Interviewer: Which residue stands out at this site?

Designer: An isoleucine near the start of a target helix, just after two glycines. Two helices of the starting binder meet around it. The target is a phage XkdN-like protein from an unclassified Pelotomaculum. Every structure and every effect on binding here is predicted by computation, not measured.

Interviewer: The target sequence is MEDITLSTGKIVTPREKKGQHHFIERRLLATCMSEGGQNIGGIMSTVTIQTVVGVAAVNGEKMDVPEGLAGVLELMSEFTYDEWNELETKIVA

The starting design, an 88-residue minibinder, is RERLIRWAAGSKRELAALARKLERETGNGRIRRELRALRLEATRAFSDLIDRAEHDPEISDEALQDELVDMVFGFANEFRRLKREANQ

The two are predicted to dock like this:
Amino acid sequence: MEDITLSTGKIVTPREKKGQHHFIERRLLATCMSEGGQNIGGIMSTVTIQTVVGVAAVNGEKMDVPEGLAGVLELMSEFTYDEWNELETKIVA
Amino acid sequence: RERLIRWAAGSKRELAALARKLERETGNGRIRRELRALRLEATRAFSDLIDRAEHDPEISDEALQDELVDMVFGFANEFRRLKREANQ
Repeated sequence: MEDITLSTGKIVTPREKKGQHHFIERRLLATCMSEGGQNIGGIMSTVTIQTVVGVAAVNGEKMDVPEGLAGVLELMSEFTYDEWNELETKIVA
Repeated sequence: RERLIRWAAGSKRELAALARKLERETGNGRIRRELRALRLEATRAFSDLIDRAEHDPEISDEALQDELVDMVFGFANEFRRLKREANQ
């Protein structure tokens, strides 16, 4: 798996997903929904969750899988709107 | 329990809307038929989950949530596959 270089120069290291990440993604979506993620409750939020779980590092800084809504939003805040859209496309092909 | 029902109802509406939009936009008859089938299948599945959530107190909230999450991911993946094929 190769690092992803976004058009802005930001470098994202994708996570090598294993079988447990299938479960982790589902649990993370459910947790975000239960914590009041009104804007993360839809069919399209699955792509956001899959992207979040797919980020192992940003510019070399290791990222753990967030455990809830606050962590998801914090990770996303490291990216501009356009950067995040590009990232989703490249991680969730 | 009420939160899960709202989530299921929202997912039902969103998927139906997404599928209908692509049904109107695609020029591929096969893809249109598969989108219609997906929309009807998803609507039935979410409605069944909602009905069970409203009327069967013996099903735990945890079991309903597990089922809902699986449905949301499954239908999202199927919709995304059809959308990619429609663009080919």

How do they fit together?

Designer: The binder's first and third helices cover a largely hydrophobic patch formed by the target's L29, M33, I43, M44 and V47. Binder E14 hydrogen-bonds to the target's backbone, and binder D70 forms a salt bridge with target R26.

Interviewer: What does the mutant W7F/F73M do?

Designer: Predicted affinity rises sharply, making this the running best. In the first helix, W7 lay against target L29, A30 and M33; F7 trades A30 for C32, I40 and G42. In the third, M73 keeps the phenylalanine's contacts with target R26, L29 and T46 but leaves E25 and Q50. Binder S11 also gains a hydrogen bond to the backbone of target G42. A smaller ring and a flexible chain may let the helices settle closer, though neither substitution can be credited alone.

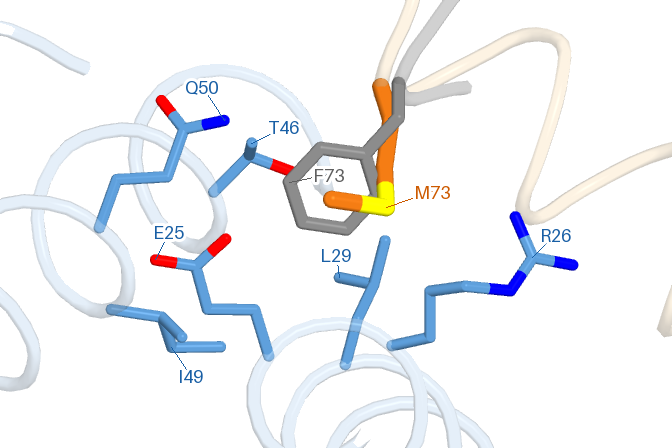
F73M near target R26, L29, T46 and Q50, with the old side chain gray, the new one orange and target residues blue. Only one of the repeated predictions is pictured each time, with dashes for its possible hydrogen bonds; the discussion ignores those that don't recur across predictions.

Interviewer: Starting from that design, what about L15Y/L68G?

Designer: Predicted affinity falls steeply, and the binder has no reliable placement. L15 rested on target I43, and L68 on target M33. Tyrosine may crowd the first contact, while glycine removes the second and can loosen a helix.

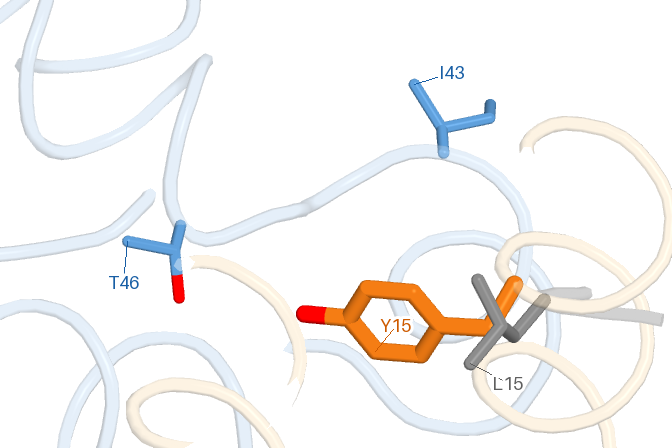
L15Y beside target I43 and T46.

Interviewer: And F7L/F75Q?

Designer: A large fall in predicted affinity, with the binding mode left uncertain. Leucine may not fill the space F7 occupied between target M33 and G42. F75 only grazed target I43, so glutamine there might instead disturb the binder's own packing.

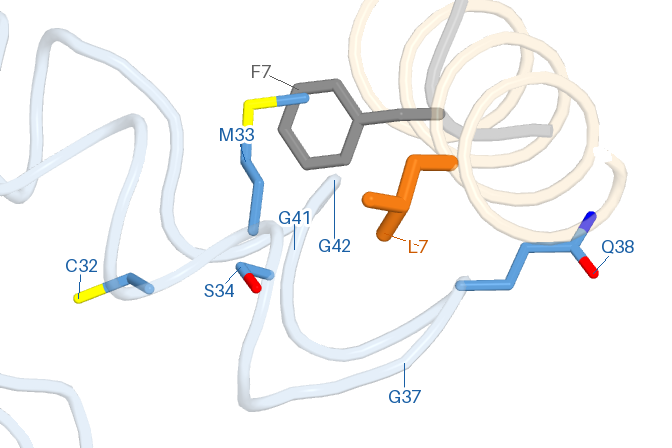
F7L among target C32, M33, G41 and G42.

Interviewer: How does D70Q/A76Y fare?

Designer: Predicted affinity drops far below the running best, and no dependable complex emerges. Glutamine lacks the charge that paired D70 with target R26. A76 sat against target I43 and T46, where a tyrosine ring probably has too little room.

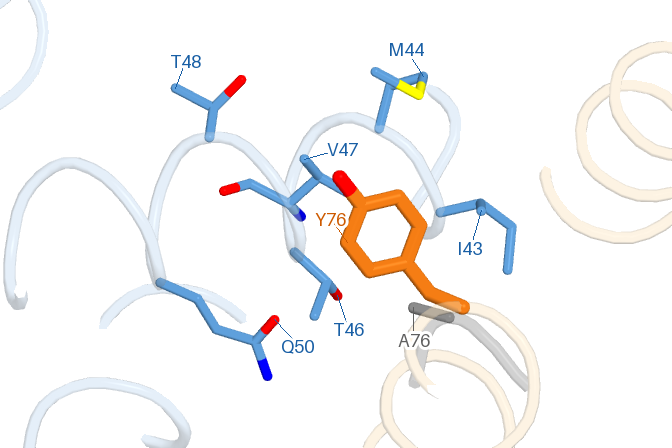
A76Y, overlaid on the earlier design's pose, near target I43, T46 and V47.

Interviewer: What happens with L4V/R80W?

Designer: Predicted affinity falls a long way. The shorter V4 loses leucine's contact with target M33. In the running best, R80 lies on target V47 and hydrogen-bonds to Q50 and the backbone of E88 and I91. Tryptophan touches V47 and V92 but makes none of those bonds, so hydrophobic bulk may be a poor exchange here.

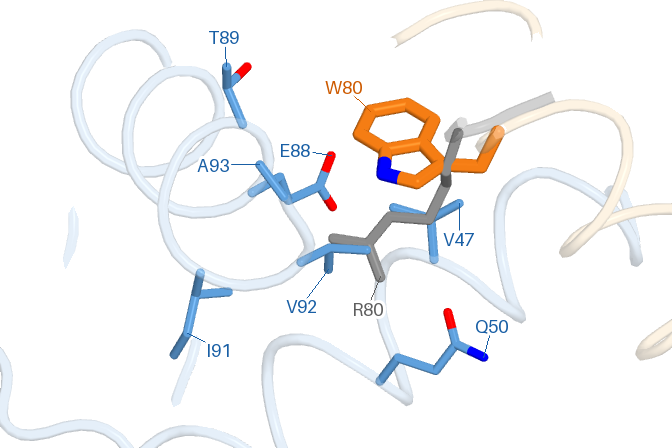
R80W with target V47, Q50, E88, I91 and V92.

Interviewer: What of V69A/M73S?

Designer: This mutant's predicted affinity is much lower, and its position on the target is unresolved. V69 covered target R26 and M33, while M73 covered R26, L29 and T46. Shortening both, one helical turn apart, probably leaves a hollow in the interface.

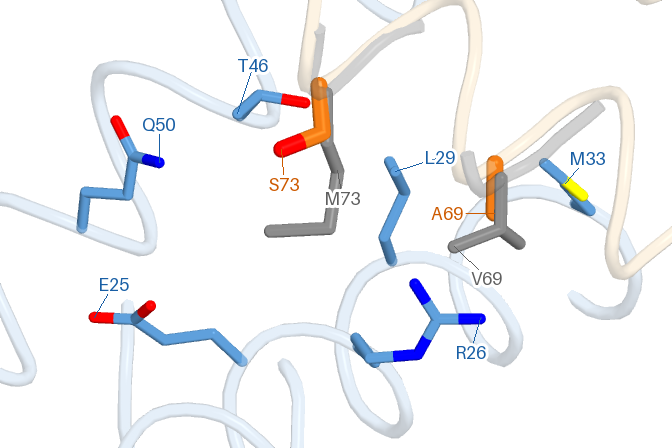
V69A and M73S, overlaid on the earlier design's pose, facing target R26, L29, M33 and T46.

Interviewer: And V72T/A76N?

Designer: Predicted affinity falls heavily, without a trustworthy arrangement to inspect. V72 touched target L29, G42 and I43, with A76 next to it on I43 and T46. Both substitutions bring polar groups to a mostly nonpolar surface, and asparagine adds size. Either could be responsible.

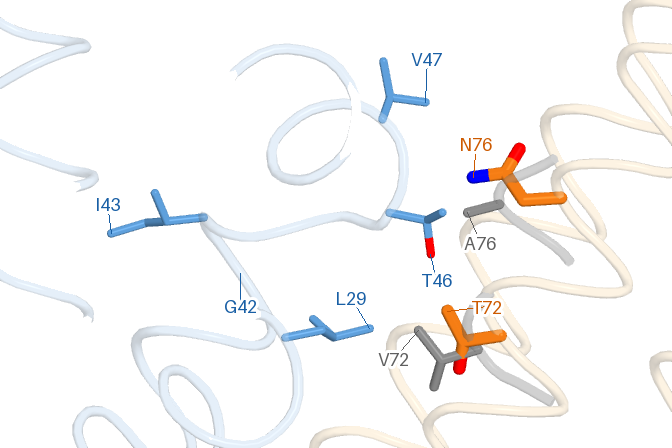
V72T and A76N near target L29, G42, I43 and T46.

Interviewer: Where does V69Y/D70A land?

Designer: Far below the running best in predicted affinity. Y69 keeps target R26 but exchanges M33 for A30, and A70 has no lasting contact. Binder D66 takes over the salt bridge, yet binder R3 and L4 come off target M33, and binder R80 nears the similarly charged target K17. The binder appears to shift.

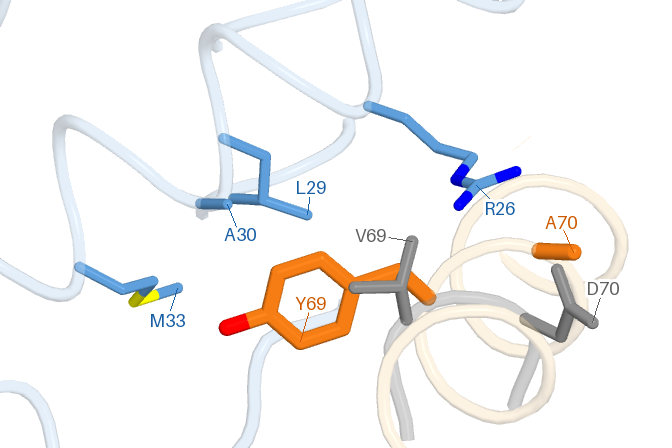
V69Y and D70A opposite target R26, A30 and M33.

Interviewer: What about E14Q/R84Q?

Designer: Predicted affinity plunges, and the docking becomes uncertain. E14 hydrogen-bonded to the backbone of target G42, I43 and M44. Exposed amide groups at the start of a helix suit a negative carboxylate, which glutamine imitates poorly. Binder R84's bond to the backbone of target I91 is also at risk, so the cause may be shared.

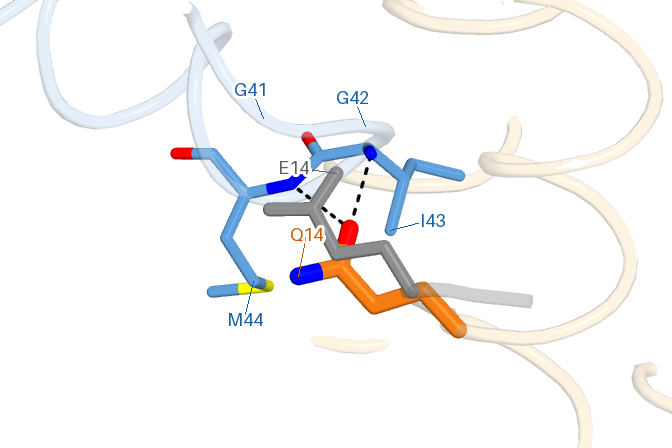
E14Q beside target G41, G42, I43 and M44.

Interviewer: And the mutant F7A/D70Q?

Designer: The fall in predicted affinity is large, and no convincing fit is found. Alanine removes the ring that lay against target C32, M33 and G42, while glutamine gives up the salt bridge to target R26. Each binding helix presumably loses a support.

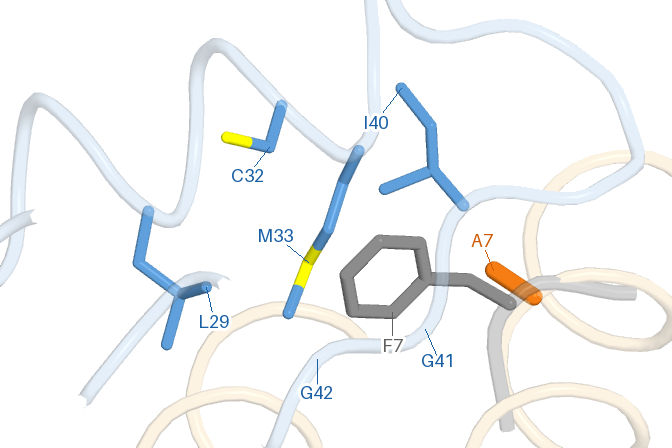
F7A, overlaid on the earlier design's pose, near target L29, C32, M33 and G42.

Interviewer: What does R3S/S11R do?

Designer: It lowers predicted affinity greatly and leaves the placement in doubt. R3 stretched along target M33 and S34, probably beyond a serine's reach. S11 sat close enough to bond with the backbone of target G42, in a space that may not admit arginine.

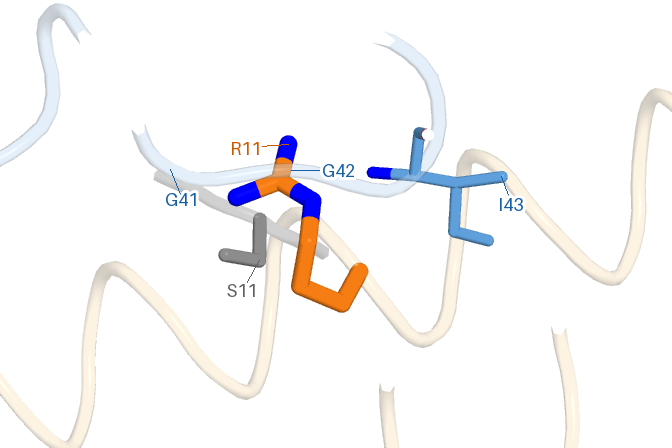
S11R next to target G41, G42 and I43.

Interviewer: How about D70Q/R80F?

Designer: Predicted affinity falls markedly. Q70 still touches target R26, but without a salt bridge. F80 lies on target M44 and V47 and cannot make arginine's hydrogen bonds, and binder R3 slips off target M33 and S34. As with tryptophan at 80, nonpolar contact seems not to repay the lost polar bonds.

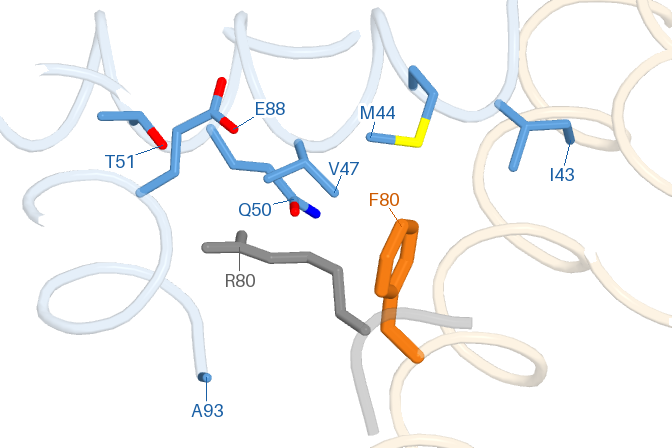
R80F among target M44, V47, Q50 and E88.

Interviewer: And S11V/E14D?

Designer: Predicted affinity is far lower, with no well-defined complex. Valine lacks the hydroxyl that S11 can offer target G42. Aspartate keeps the charge of E14 but is a carbon shorter, so it may miss the target backbone at G42 through M44.

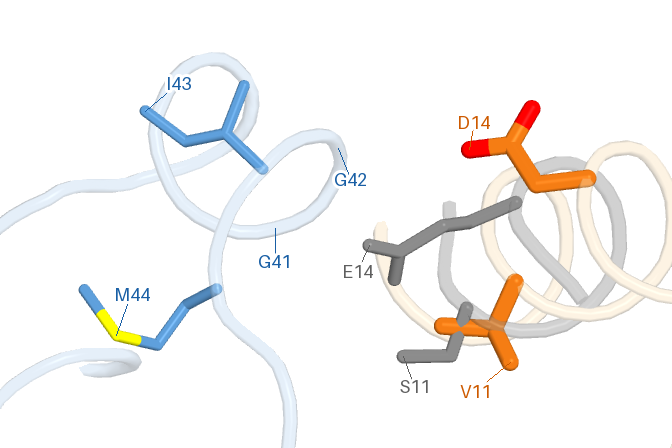
S11V and E14D facing target G41, G42, I43 and M44.

Interviewer: What comes of S11A/N77K?

Designer: A steep fall in predicted affinity, and an orientation too uncertain to read. Alanine should fit at 11, but it too lacks the hydroxyl. N77 hydrogen-bonded to target Q50, and lysine puts a longer, positive chain there, near binder R80. Either change could matter.

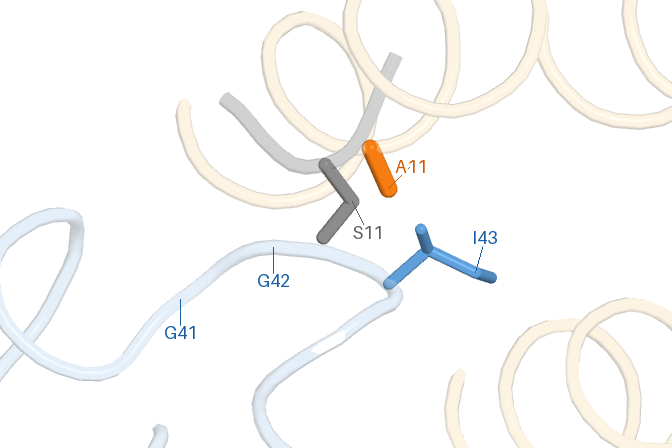
S11A by target G41, G42 and I43.

Interviewer: What about R3Q/R84Q?

Designer: Predicted affinity falls substantially, and the binder finds no clear seat. R3 touched target M33 and S34, and R84 bonded to the backbone of target I91. Glutamines shorten both side chains and remove their charges, though those peripheral contacts hardly explain so large an effect.

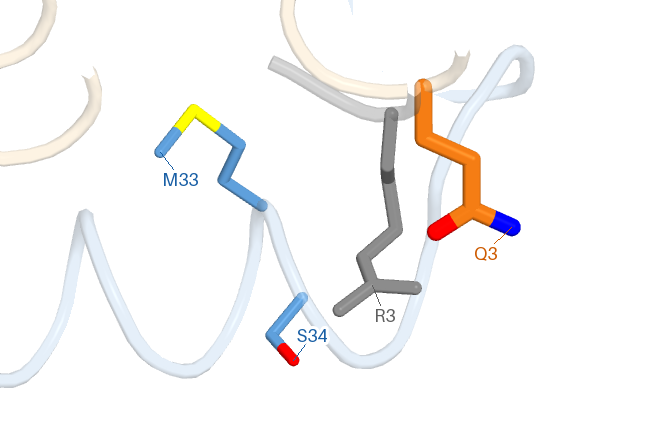
R3Q alongside target M33 and S34.

Interviewer: And D70I/N77D?

Designer: Here predicted affinity falls well short of the running best. I70 touches target R26 without pairing charges, while D77 retains the hydrogen bond to target Q50. Binder R3 and L4 leave target M33, and binder F7 leaves L29. Every mutant lacking D70 does poorly, which suggests its salt bridge matters, but each carries a second substitution.

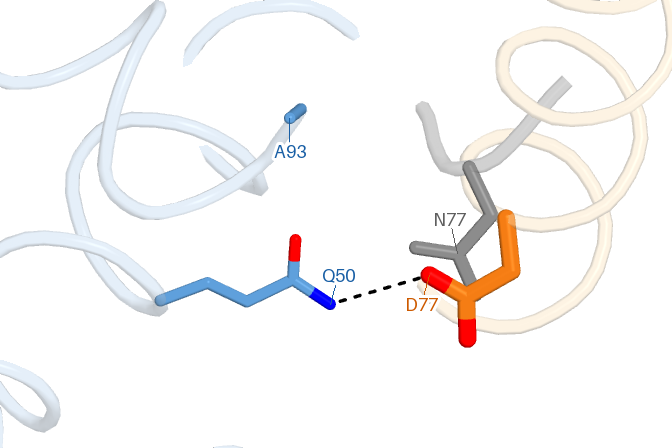
N77D with target Q50 and A93.

Interviewer: How does A42G/V72T fare?

Designer: Predicted affinity rises, and this becomes the running best. Binder position 42, in the second helix, has no stable target contact as alanine or glycine. T72, shaped much like valine, keeps target L29, G42 and I43. Binder F7 loses target L29, and binder R80 its bond to target E88, so the contacts don't explain the gain. Since threonine is tolerated here, A76N looks the likelier problem in V72T/A76N.

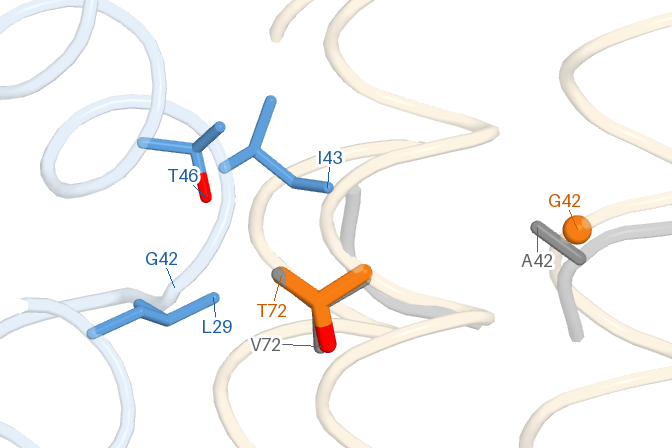
Binder substitutions A42G and V72T, with target L29, G42, I43 and T46.

Interviewer: Building on that design, what does A76I/R84A do?

Designer: Predicted affinity falls sharply, and the complex cannot be modelled with confidence. R84 now only brushed target T89, I91 and V92, whereas A76 lay directly on target I43 and T46. Isoleucine, like tyrosine and asparagine, may simply be too big there.

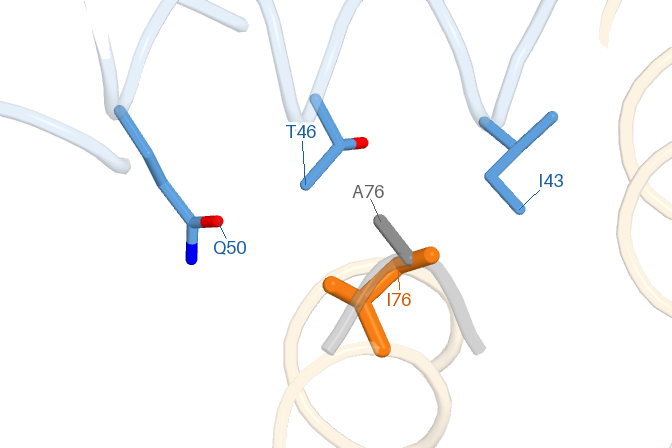
A76I near target I43, T46 and Q50.

Interviewer: Which design is best overall?

Designer: The one carrying W7F/A42G/V72T/F73M. Its predicted affinity is far above the start's, and its interface is confidently modelled.

Its sequence is RERLIRFAAGSKRELAALARKLERETGNGRIRRELRALRLEGTRAFSDLIDRAEHDPEISDEALQDELVDMTMGFANEFRRLKREANQ

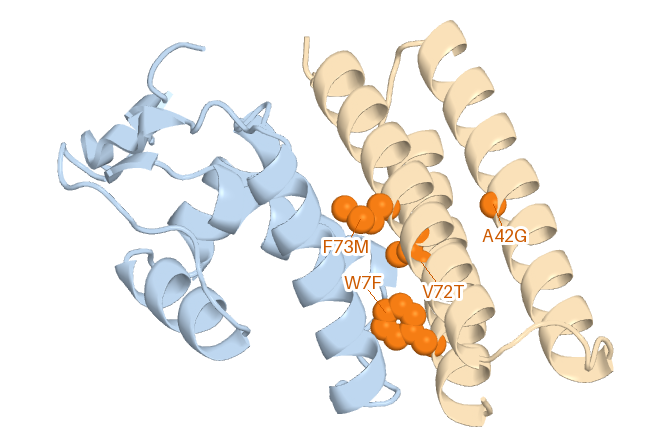
The final complex, with the target pale blue, the binder pale orange and side chains that differ from the start as orange spheres.

Interviewer: So what does this target want from a binder?

Designer: With the caution that substitutions came in pairs, the predictions favor closely fitted packing held by specific polar bonds. On the binder, that means phenylalanine at 7 against target M33 and G42, flexible methionine at 73 over L29 and T46, and medium aliphatic chains at 4, 15, 18, 68 and 69 around M33 and I43. Position 72 takes threonine or valine, and 76 is best left as alanine.

The favored polar groups are binder S11 and E14 for the target backbone at G42 through M44, D70 for target R26, and N77 and R80 for target Q50, with R80 also reaching the backbone of the target's tail. Arginines at 3 and 84 may help at the edges. The predictions weigh against adding bulk at 11, 15, 69 or 76, hollowing out the hydrophobic contacts, and trading the charged anchors for neutral or aromatic side chains.